# Designing a minibinder for phenylglyoxylate dehydrogenase subunit beta

The target is NADH-dependent phenylglyoxylate dehydrogenase subunit beta from Clostridia.

Target sequence: MAGEMSTLPGTLEVRYDLCTGCRACQVACAIQNEGLLWLEAARIRVLQVGPGPLDVPVYCHQCSDHPCVAACPPKVKALSCDPGSGVVKVDPALCLRSRGAKCRRCYQACPAGAINFHPATGLPLFCHLCDGHPACVTACGPGALSYISGSSFDSKVYARRPETMVDDLTLKIYGRFNAG

Starting binder: SIEELVERLKTELSKEGGSPIARKIAGIVYHAERGEKFALEKLRVYLKQFKRNGYSPEVISIVEELIEEAA

The two are predicted to dock like this:
């Protein structure tokens, strides 16, 4: 029934053993949000970390406590959370980066390091899950990305900066296979 | 066939704890079949890693054949 269509917010989930590093998700995200192929403006990014080939999609975990919002300077308050969707939004008139500042506080507070800055505007980029139809999931041919609807679980518990994943993922995926 | 080679690879790698690697390689072969240039180079990286880490001759042979079929 159409009732399941009202289960936003949600989150993405990654099968790192299926990710090939092709970046189709990054392309789809850029086209969906910018209308053109502009990898630097995508919200999701695929990084190669550690002794390769270990490919890590870096994405917003839709944290319930919004550490990025909390990190925005109190006198600026450029970031807010939409109370219905949980999606973080930036007010370009308030964000210091729109005036040329080099502020990175929202990125620094992100447990996954998922916040990218738009190459032209300088503004922080936030995933909005494409309103429940993530283009990145649709574009992922190997099936490494999936969309988990609902709010019974806070994906933040899986949020780690890519650099901290190397040992765990190497062991889990490669065992004795040294990615070096 | 490429599909048969991928299934054989999954079988042989499962004997050595390599099932996650086999799944990644299946996806890379999918890209190679579509002419995506990065895929062949990535298969060659995996081949080098299998040789370096002492995987069975059967695994190495299957990956060599996959590279040949996908080129």
């Amino acid at each position: 029934m159409a009732g399941e269509m009202s289960t936003l917010p949600g989150t993405l989930e990654v099968r790192y053993d299926l990710c090939t590093g092709c970046r189709a998700c990054q392309v789809a995200c850029a086209i969906q949000n910018e209308g053109l192929l502009w990898l630097e403006a995508a919200r999701i990014r695929v990084l190669q970390v550690g002794p390769g080939p270990l490919d890590v999609p870096v994405y917003c975990h839709q944290c319930s406590d919004h550490p990025c919002v909390a990190a925005c300077p109190p006198k600026v308050k450029a970031l807010s959370c939409d109370p219905g969707s949980g999606v973080v939004k930036v007010d370009p008139a308030l964000c210091l980066r729109s005036r040329g500042a080099k502020c990175r506080r929202c990125y620094q507070a992100c447990p996954a390091g998922a916040i990218n800055f738009h190459p032209a505007t300088g503004l922080p980029l936030f995933c909005h899950l494409c309103d429940g139809h993530p283009a990145c999931v649709t574009a992922c041919g190997p099936g490494a990305l999936s969309y988990i609807s609902g709010s019974s679980f806070d994906s933040k518990v899986y949020a780690r900066r890519p650099e901290t994943m190397v040992d765990d993922l190497t062991l889990k995926i490669y065992g004795r296979f040294n990615a070096g | 066939s490429i599909e048969e080679l991928v299934e054989r690879l999954k079988t042989e790698l499962s004997k050595e704890g390599g099932s996650p690697i086999a799944r990644k390689i299946a996806g890379i072969v999918y890209h190679a079949e579509r002419g995506e240039k990065f895929a062949l180079e990535k298969l060659r990286v995996y081949l080098k890693q299998f040789k370096r880490n002492g995987y069975s001759p059967e695994v190495i042979s299957i990956v060599e054949e996959l590279i040949e079929e996908a080129a």

All structures and outcomes here come from computational prediction, not from experiment.

## p.Ile21Tyr, p.Gly27Asn, p.Asn53Leu

Problem: Binder Ile21 rests against target Tyr174 and Phe177, Gly27 grazes target Thr20, and Asn53 meets target Arg176 and Phe177. How does enlarging the first two and making the third nonpolar compare with the start?

Solution: Predicted affinity decreases sharply. The variant cannot be placed reliably, so contacts offer no explanation. The starting design remains the current lead.

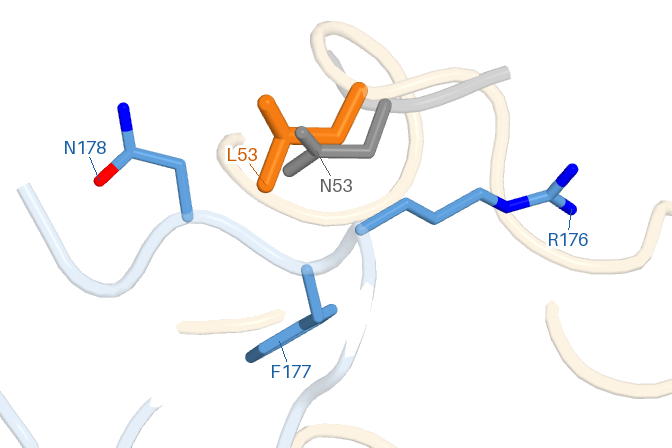
Binder p.Asn53Leu, overlaid on the earlier pose near target Arg176, Phe177 and Asn178, with the old side chain gray, the new orange and target residues blue. Throughout, dashed lines are the polar contacts of just the one model drawn; only those that persist from model to model count as bonds in the text.

## p.Arg23His, p.Tyr30Trp, p.Asn53Met

Problem: Binder Arg23 forms a salt bridge with target Asp17 but lies near positively charged target Arg15. Tyr30 has no stable partner, and Asn53 meets target Arg176 and Phe177. What do these replacements do?

Solution: Predicted binding is much stronger, and this variant becomes the current lead. His23 hydrogen-bonds to target Asp17, probably with less repulsion from Arg15. Trp30 reaches target Gly141. Flexible Met53 adds packing against target Tyr174 and a backbone hydrogen bond to Arg176. Any of the three could contribute.

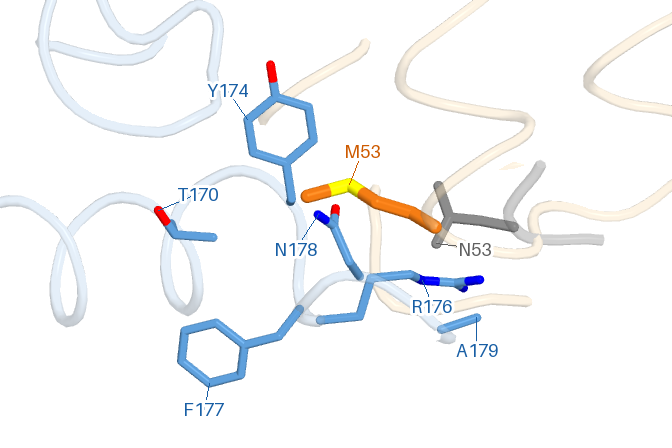
Binder p.Asn53Met near target Tyr174, Arg176 and Phe177.

## p.Ile21Gly, p.His23Ile, p.Tyr46Lys

Problem: Binder Ile21 contacts target Ile173 and Tyr174, His23 bonds to target Asp17, and Tyr46 lies against target Pro53 and Tyr174. How does this variant fare?

Solution: It is computed to be unfavorable. Gly21 retains only a backbone bond to target Ile173, Ile23 loses the Asp17 bond, and Lys46 trades packing for hydrogen bonds. These probably cannot compensate for the lost nonpolar contact.

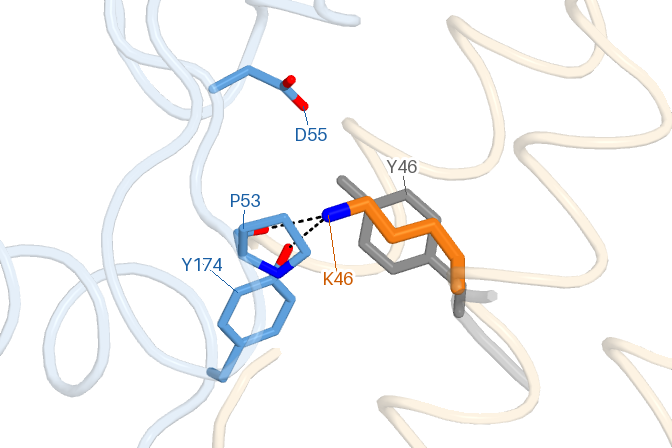
Binder p.Tyr46Lys near target Pro53, Asp55 and Tyr174.

## p.Ile28Thr, p.Lys42Tyr, p.Met53Glu

Problem: Binder Ile28 touches target Thr20, Lys42 pairs with target Asp55, and Met53 covers target Tyr174, Arg176 and Phe177. What follows from changing their polarity and charge?

Solution: The variant is far less likely to bind, by the model, and has no dependable pose. Removing a salt bridge and putting a charge beside aromatic rings are plausible causes.

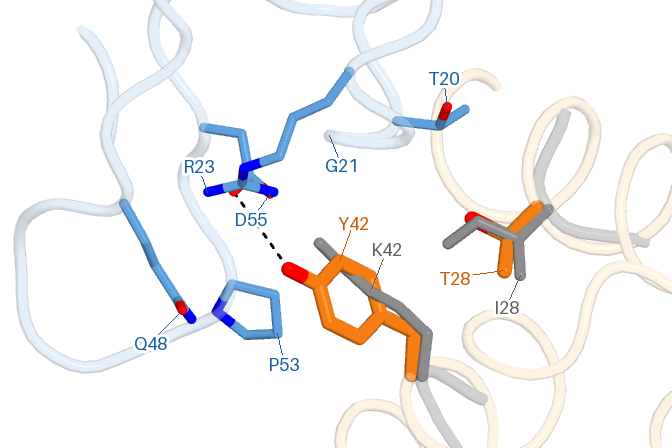
Binder p.Lys42Tyr and p.Ile28Thr near target Thr20, Pro53 and Asp55.

## p.Gly18Ala, p.Gly27Asn, p.Phe38Trp

Problem: Binder Gly18 brushes target Ile173 and Tyr174, Gly27 grazes target Thr20, and Phe38 rests on target Cys22. What happens when all three grow?

Solution: Predicted affinity increases, making this the current lead. Asn27 hydrogen-bonds to the target Leu18 backbone and contacts Pro142, while Ala18 stays peripheral and Trp38 keeps the contact with target Cys22. Asn27 offers the most visible explanation, but it also appears in the first variant, so context matters.

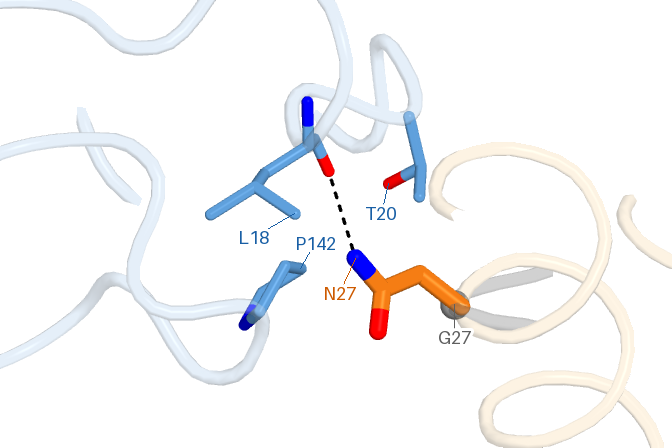
Binder p.Gly27Asn near target Leu18, Thr20 and Pro142.

## p.Ala18Asp, p.Pro20Thr, p.Tyr55Phe

Problem: Binder Ala18 skims target residues 173–175, Pro20 contacts target Asp17 and Ile173, and Tyr55 hydrogen-bonds to the target Tyr174 backbone. How does redistributing polar groups affect the design?

Solution: The change is predicted to be very damaging. Thr20 gains bonds to the target backbone, but Asp18 finds no firm partner and Phe55 lacks the bonding hydroxyl. Binder His23, Arg52 and Gly54 also lose hydrogen bonds, suggesting wider disruption.

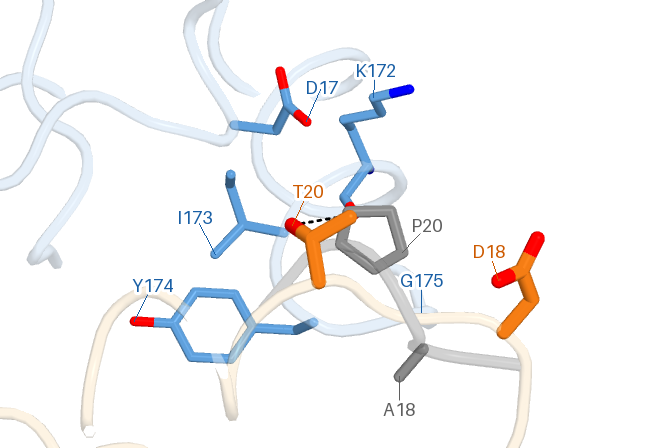
Binder p.Pro20Thr and p.Ala18Asp near target Asp17, Lys172 and Ile173.

## p.Asn27Gly, p.Tyr46Asn, p.Met53Phe

Problem: Binder Asn27 bonds to target Leu18, while Tyr46 and Met53 both contact target Tyr174. What if two shrink and the third becomes aromatic?

Solution: Predicted binding is much weaker, with no reliable placement. The smaller residues presumably give up contacts, and rigid phenylalanine may fit less readily than methionine.

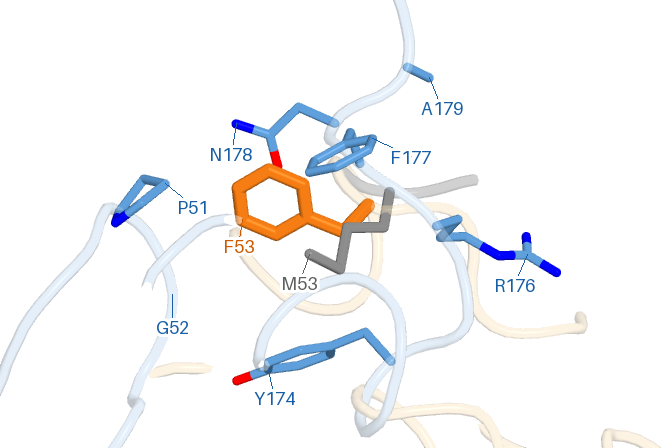
Binder p.Met53Phe, overlaid on the earlier pose near target Tyr174, Arg176 and Phe177.

## p.Lys24Phe, p.Ile28Val, p.Tyr55Trp

Problem: Binder Lys24 hydrogen-bonds to the target backbone at Tyr16 and Cys19, Ile28 touches target Thr20, and Tyr55 bonds to target Tyr174. How do these replacements compare?

Solution: They are computed to be highly unfavorable, and the binding position is uncertain. Phenylalanine cannot donate lysine's hydrogen bonds to backbone carbonyls, which is one possible reason.

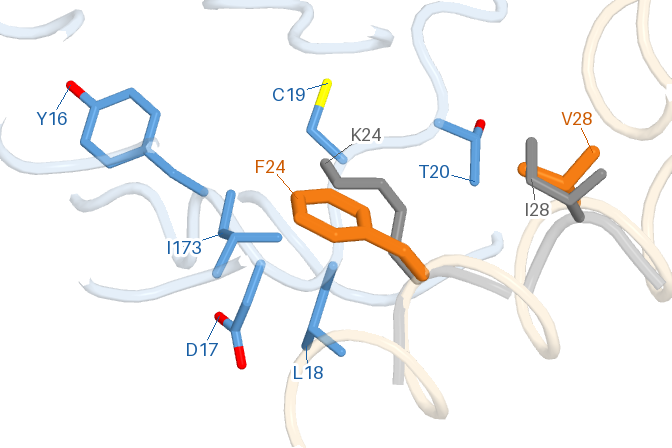
Binder p.Lys24Phe and p.Ile28Val near target Tyr16, Cys19 and Thr20.

## p.Gly17Ser, p.Ile28Ser, p.Arg52Ala

Problem: Binder Gly17, in a loop, grazes target Gly175. Ile28 touches target Thr20, and Arg52 shares a backbone bond with target Ala179. What do small side chains do here?

Solution: Predicted affinity falls steeply. None of the new residues holds a stable contact, and binder Trp30 and Tyr46 lose packing too. The binder seems to shift, perhaps partly because serine cannot fill isoleucine's space.

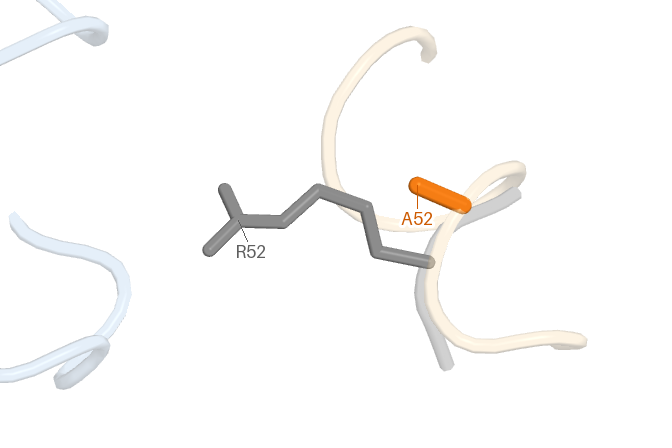
Binder p.Arg52Ala, with the old binder overlaid on the new pose and no target residue close enough to draw.

## p.Lys24Thr, p.Val45Phe, p.Tyr46Ala

Problem: Binder Lys24 reaches the target backbone at Tyr16 and Cys19, while Val45 and Tyr46 lie against target Pro53. What does shortening the lysine and moving the aromatic ring do?

Solution: By the model, binding becomes far less likely, and no trustworthy pose emerges. Threonine is probably too short for lysine's bonds, and Phe45 may not stand in for Tyr46.

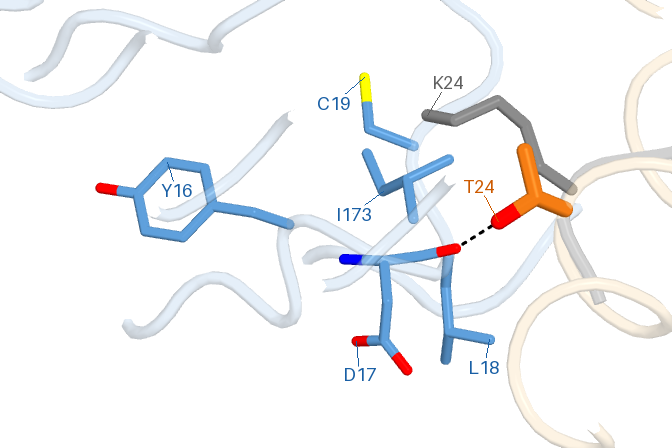
Binder p.Lys24Thr near target Tyr16, Asp17 and Cys19.

## p.His23Arg, p.Asn27Ala, p.Tyr46His

Problem: Binder His23 and Asn27 bond to target Asp17 and Leu18 respectively, and Tyr46 contacts target Pro53 and Tyr174. How does this combination fare?

Solution: Predicted binding weakens greatly. Arg23 regains its salt bridge but again approaches target Arg15, and Ala27 packs without a hydrogen bond. His46 keeps its contacts and adds a bond to target Tyr174. Repulsion and lost bonds, including those of binder Glu16, Gln49 and Arg52, may outweigh the gains.

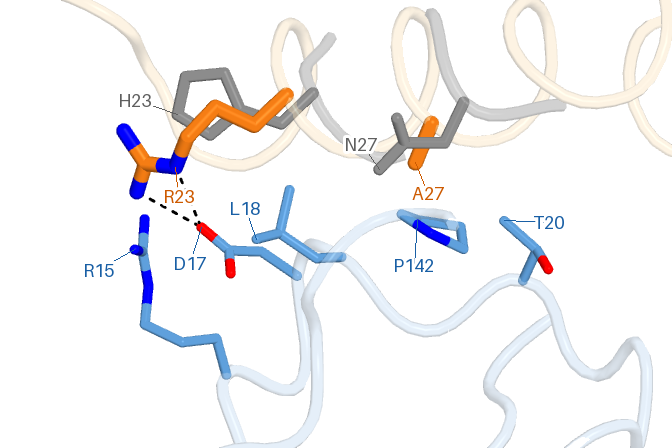
Binder p.His23Arg and p.Asn27Ala near target Arg15, Asp17 and Leu18.

## p.Lys24Gln, p.His31Tyr, p.Tyr46Phe

Problem: Binder Lys24 bonds to target Tyr16 and Cys19. His31 bonds to target Thr20 and touches Cys22 and Pro142, while Tyr46 contacts target Pro53 and Tyr174. What is the effect of these fairly conservative replacements?

Solution: Together they are predicted to be severely damaging. Gln24 loses the bond to target Tyr16, and Tyr31 retains only target Pro142. Phe46 preserves its packing, so the first two are likelier causes.

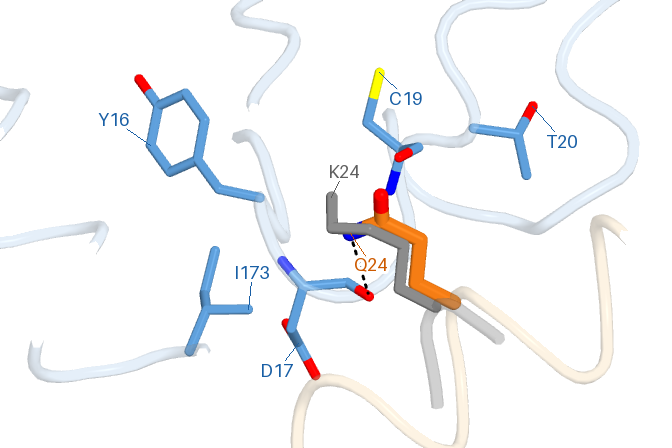
Binder p.Lys24Gln near target Tyr16, Asp17 and Cys19.

## p.Ile21Arg, p.Asn27Arg, p.Trp38Gln

Problem: Binder Ile21 contacts target Ile173 and Tyr174, Asn27 bonds to target Leu18, and Trp38 rests on target Cys22. What do long polar side chains do here?

Solution: A large decrease in affinity is predicted, without a dependable pose. Bulky, charged arginines may suit these close, uncharged contacts poorly.

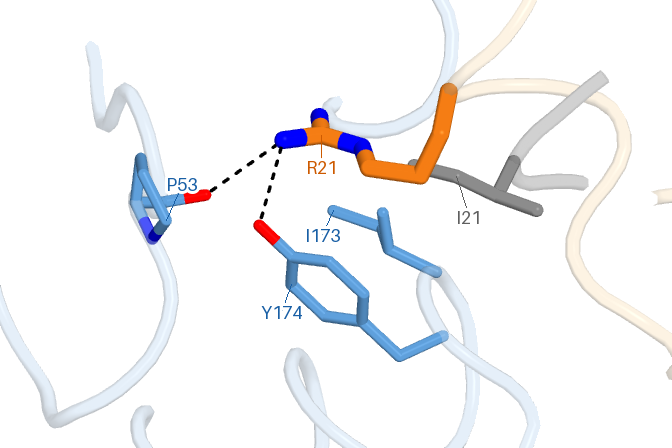
Binder p.Ile21Arg near target Pro53, Ile173 and Tyr174.

## p.Ile21Leu, p.Lys24Ile, p.Arg52Gly

Problem: Binder Ile21 and Arg52 make backbone bonds with target Ile173 and Ala179 respectively, and Lys24 bonds to target Tyr16 and Cys19. How does this less charged variant compare?

Solution: Predicted binding is weaker. Leu21 and Ile24 still pack against the target, but those hydrogen bonds all disappear, and Gly52 has no lasting contact. Packing alone appears insufficient.

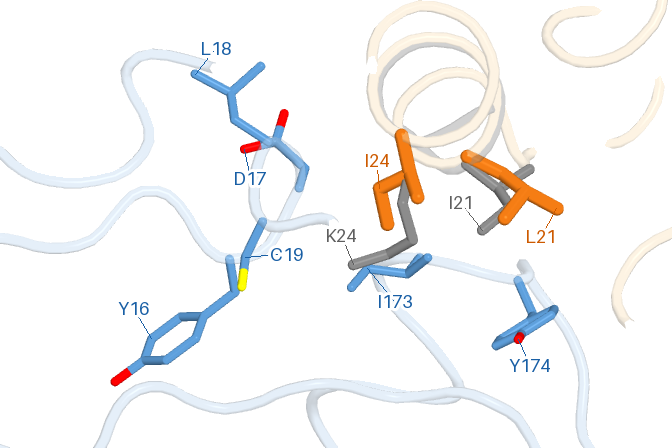
Binder p.Lys24Ile and p.Ile21Leu near target Tyr16, Cys19 and Ile173.

## p.His23Met, p.Asn27Val, p.Val45Ile

Problem: Binder His23 and Asn27 bond to target Asp17 and Leu18 respectively, and Val45 touches target Pro53. What does added hydrophobicity do?

Solution: The result is computed to be strongly unfavorable. Met23 only brushes target Leu18, Val27 contacts target Thr20 and Pro142, and Ile45 stays on target Pro53. Losing both side-chain hydrogen bonds, along with backbone bonds at binder Ile21 and Lys24, is the likely cost.

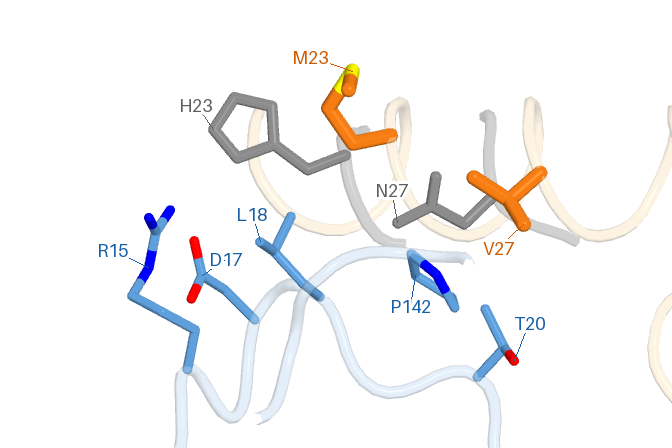
Binder p.Asn27Val and p.His23Met near target Asp17, Leu18 and Pro142.

## The final design

The best design carries p.Gly18Ala, p.Arg23His, p.Gly27Asn, p.Tyr30Trp, p.Phe38Trp and p.Asn53Met. Its interface is modelled with confidence, and its predicted binding is much stronger than the start's.

Final binder: SIEELVERLKTELSKEGASPIAHKIANIVWHAERGEKWALEKLRVYLKQFKRMGYSPEVISIVEELIEEAA

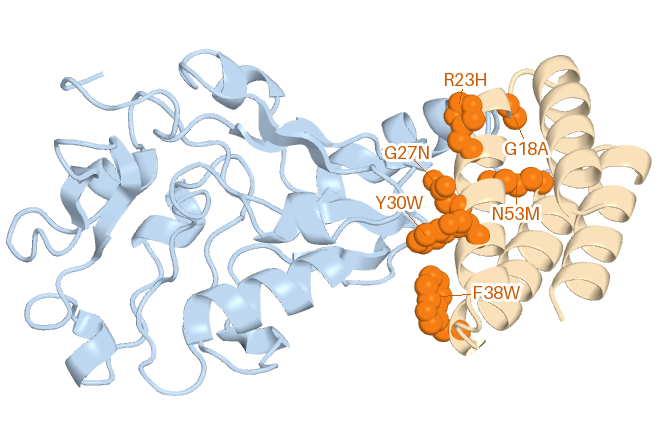
The final complex, with the target pale blue, the binder pale orange and side chains that differ from the start as orange spheres.

## What this target wants

Because replacements always come in threes, each individual preference is an inference.

Along target residues 16–22, the predictions favor well-placed hydrogen-bonding groups: the long amine of binder Lys24, the amide of Asn27, and histidines at 23 and 31. Binder Ile28, Trp30 and Trp38 pack around them, while Lys42 pairs with target Asp55.

Around target Pro53 and residues 173–177, they favor fitted nonpolar contact from binder Ile21, Val45, Tyr46 and flexible Met53, supported by the Tyr55 hydroxyl and the salt bridge from binder Glu16 to target Arg176.

The predictions argue against arginine near target Arg15, charges at binder positions 21 and 53, shrinking Ile28 or Tyr46, and exchanging the hydrogen bonds at 23, 24 and 27 for hydrophobic bulk.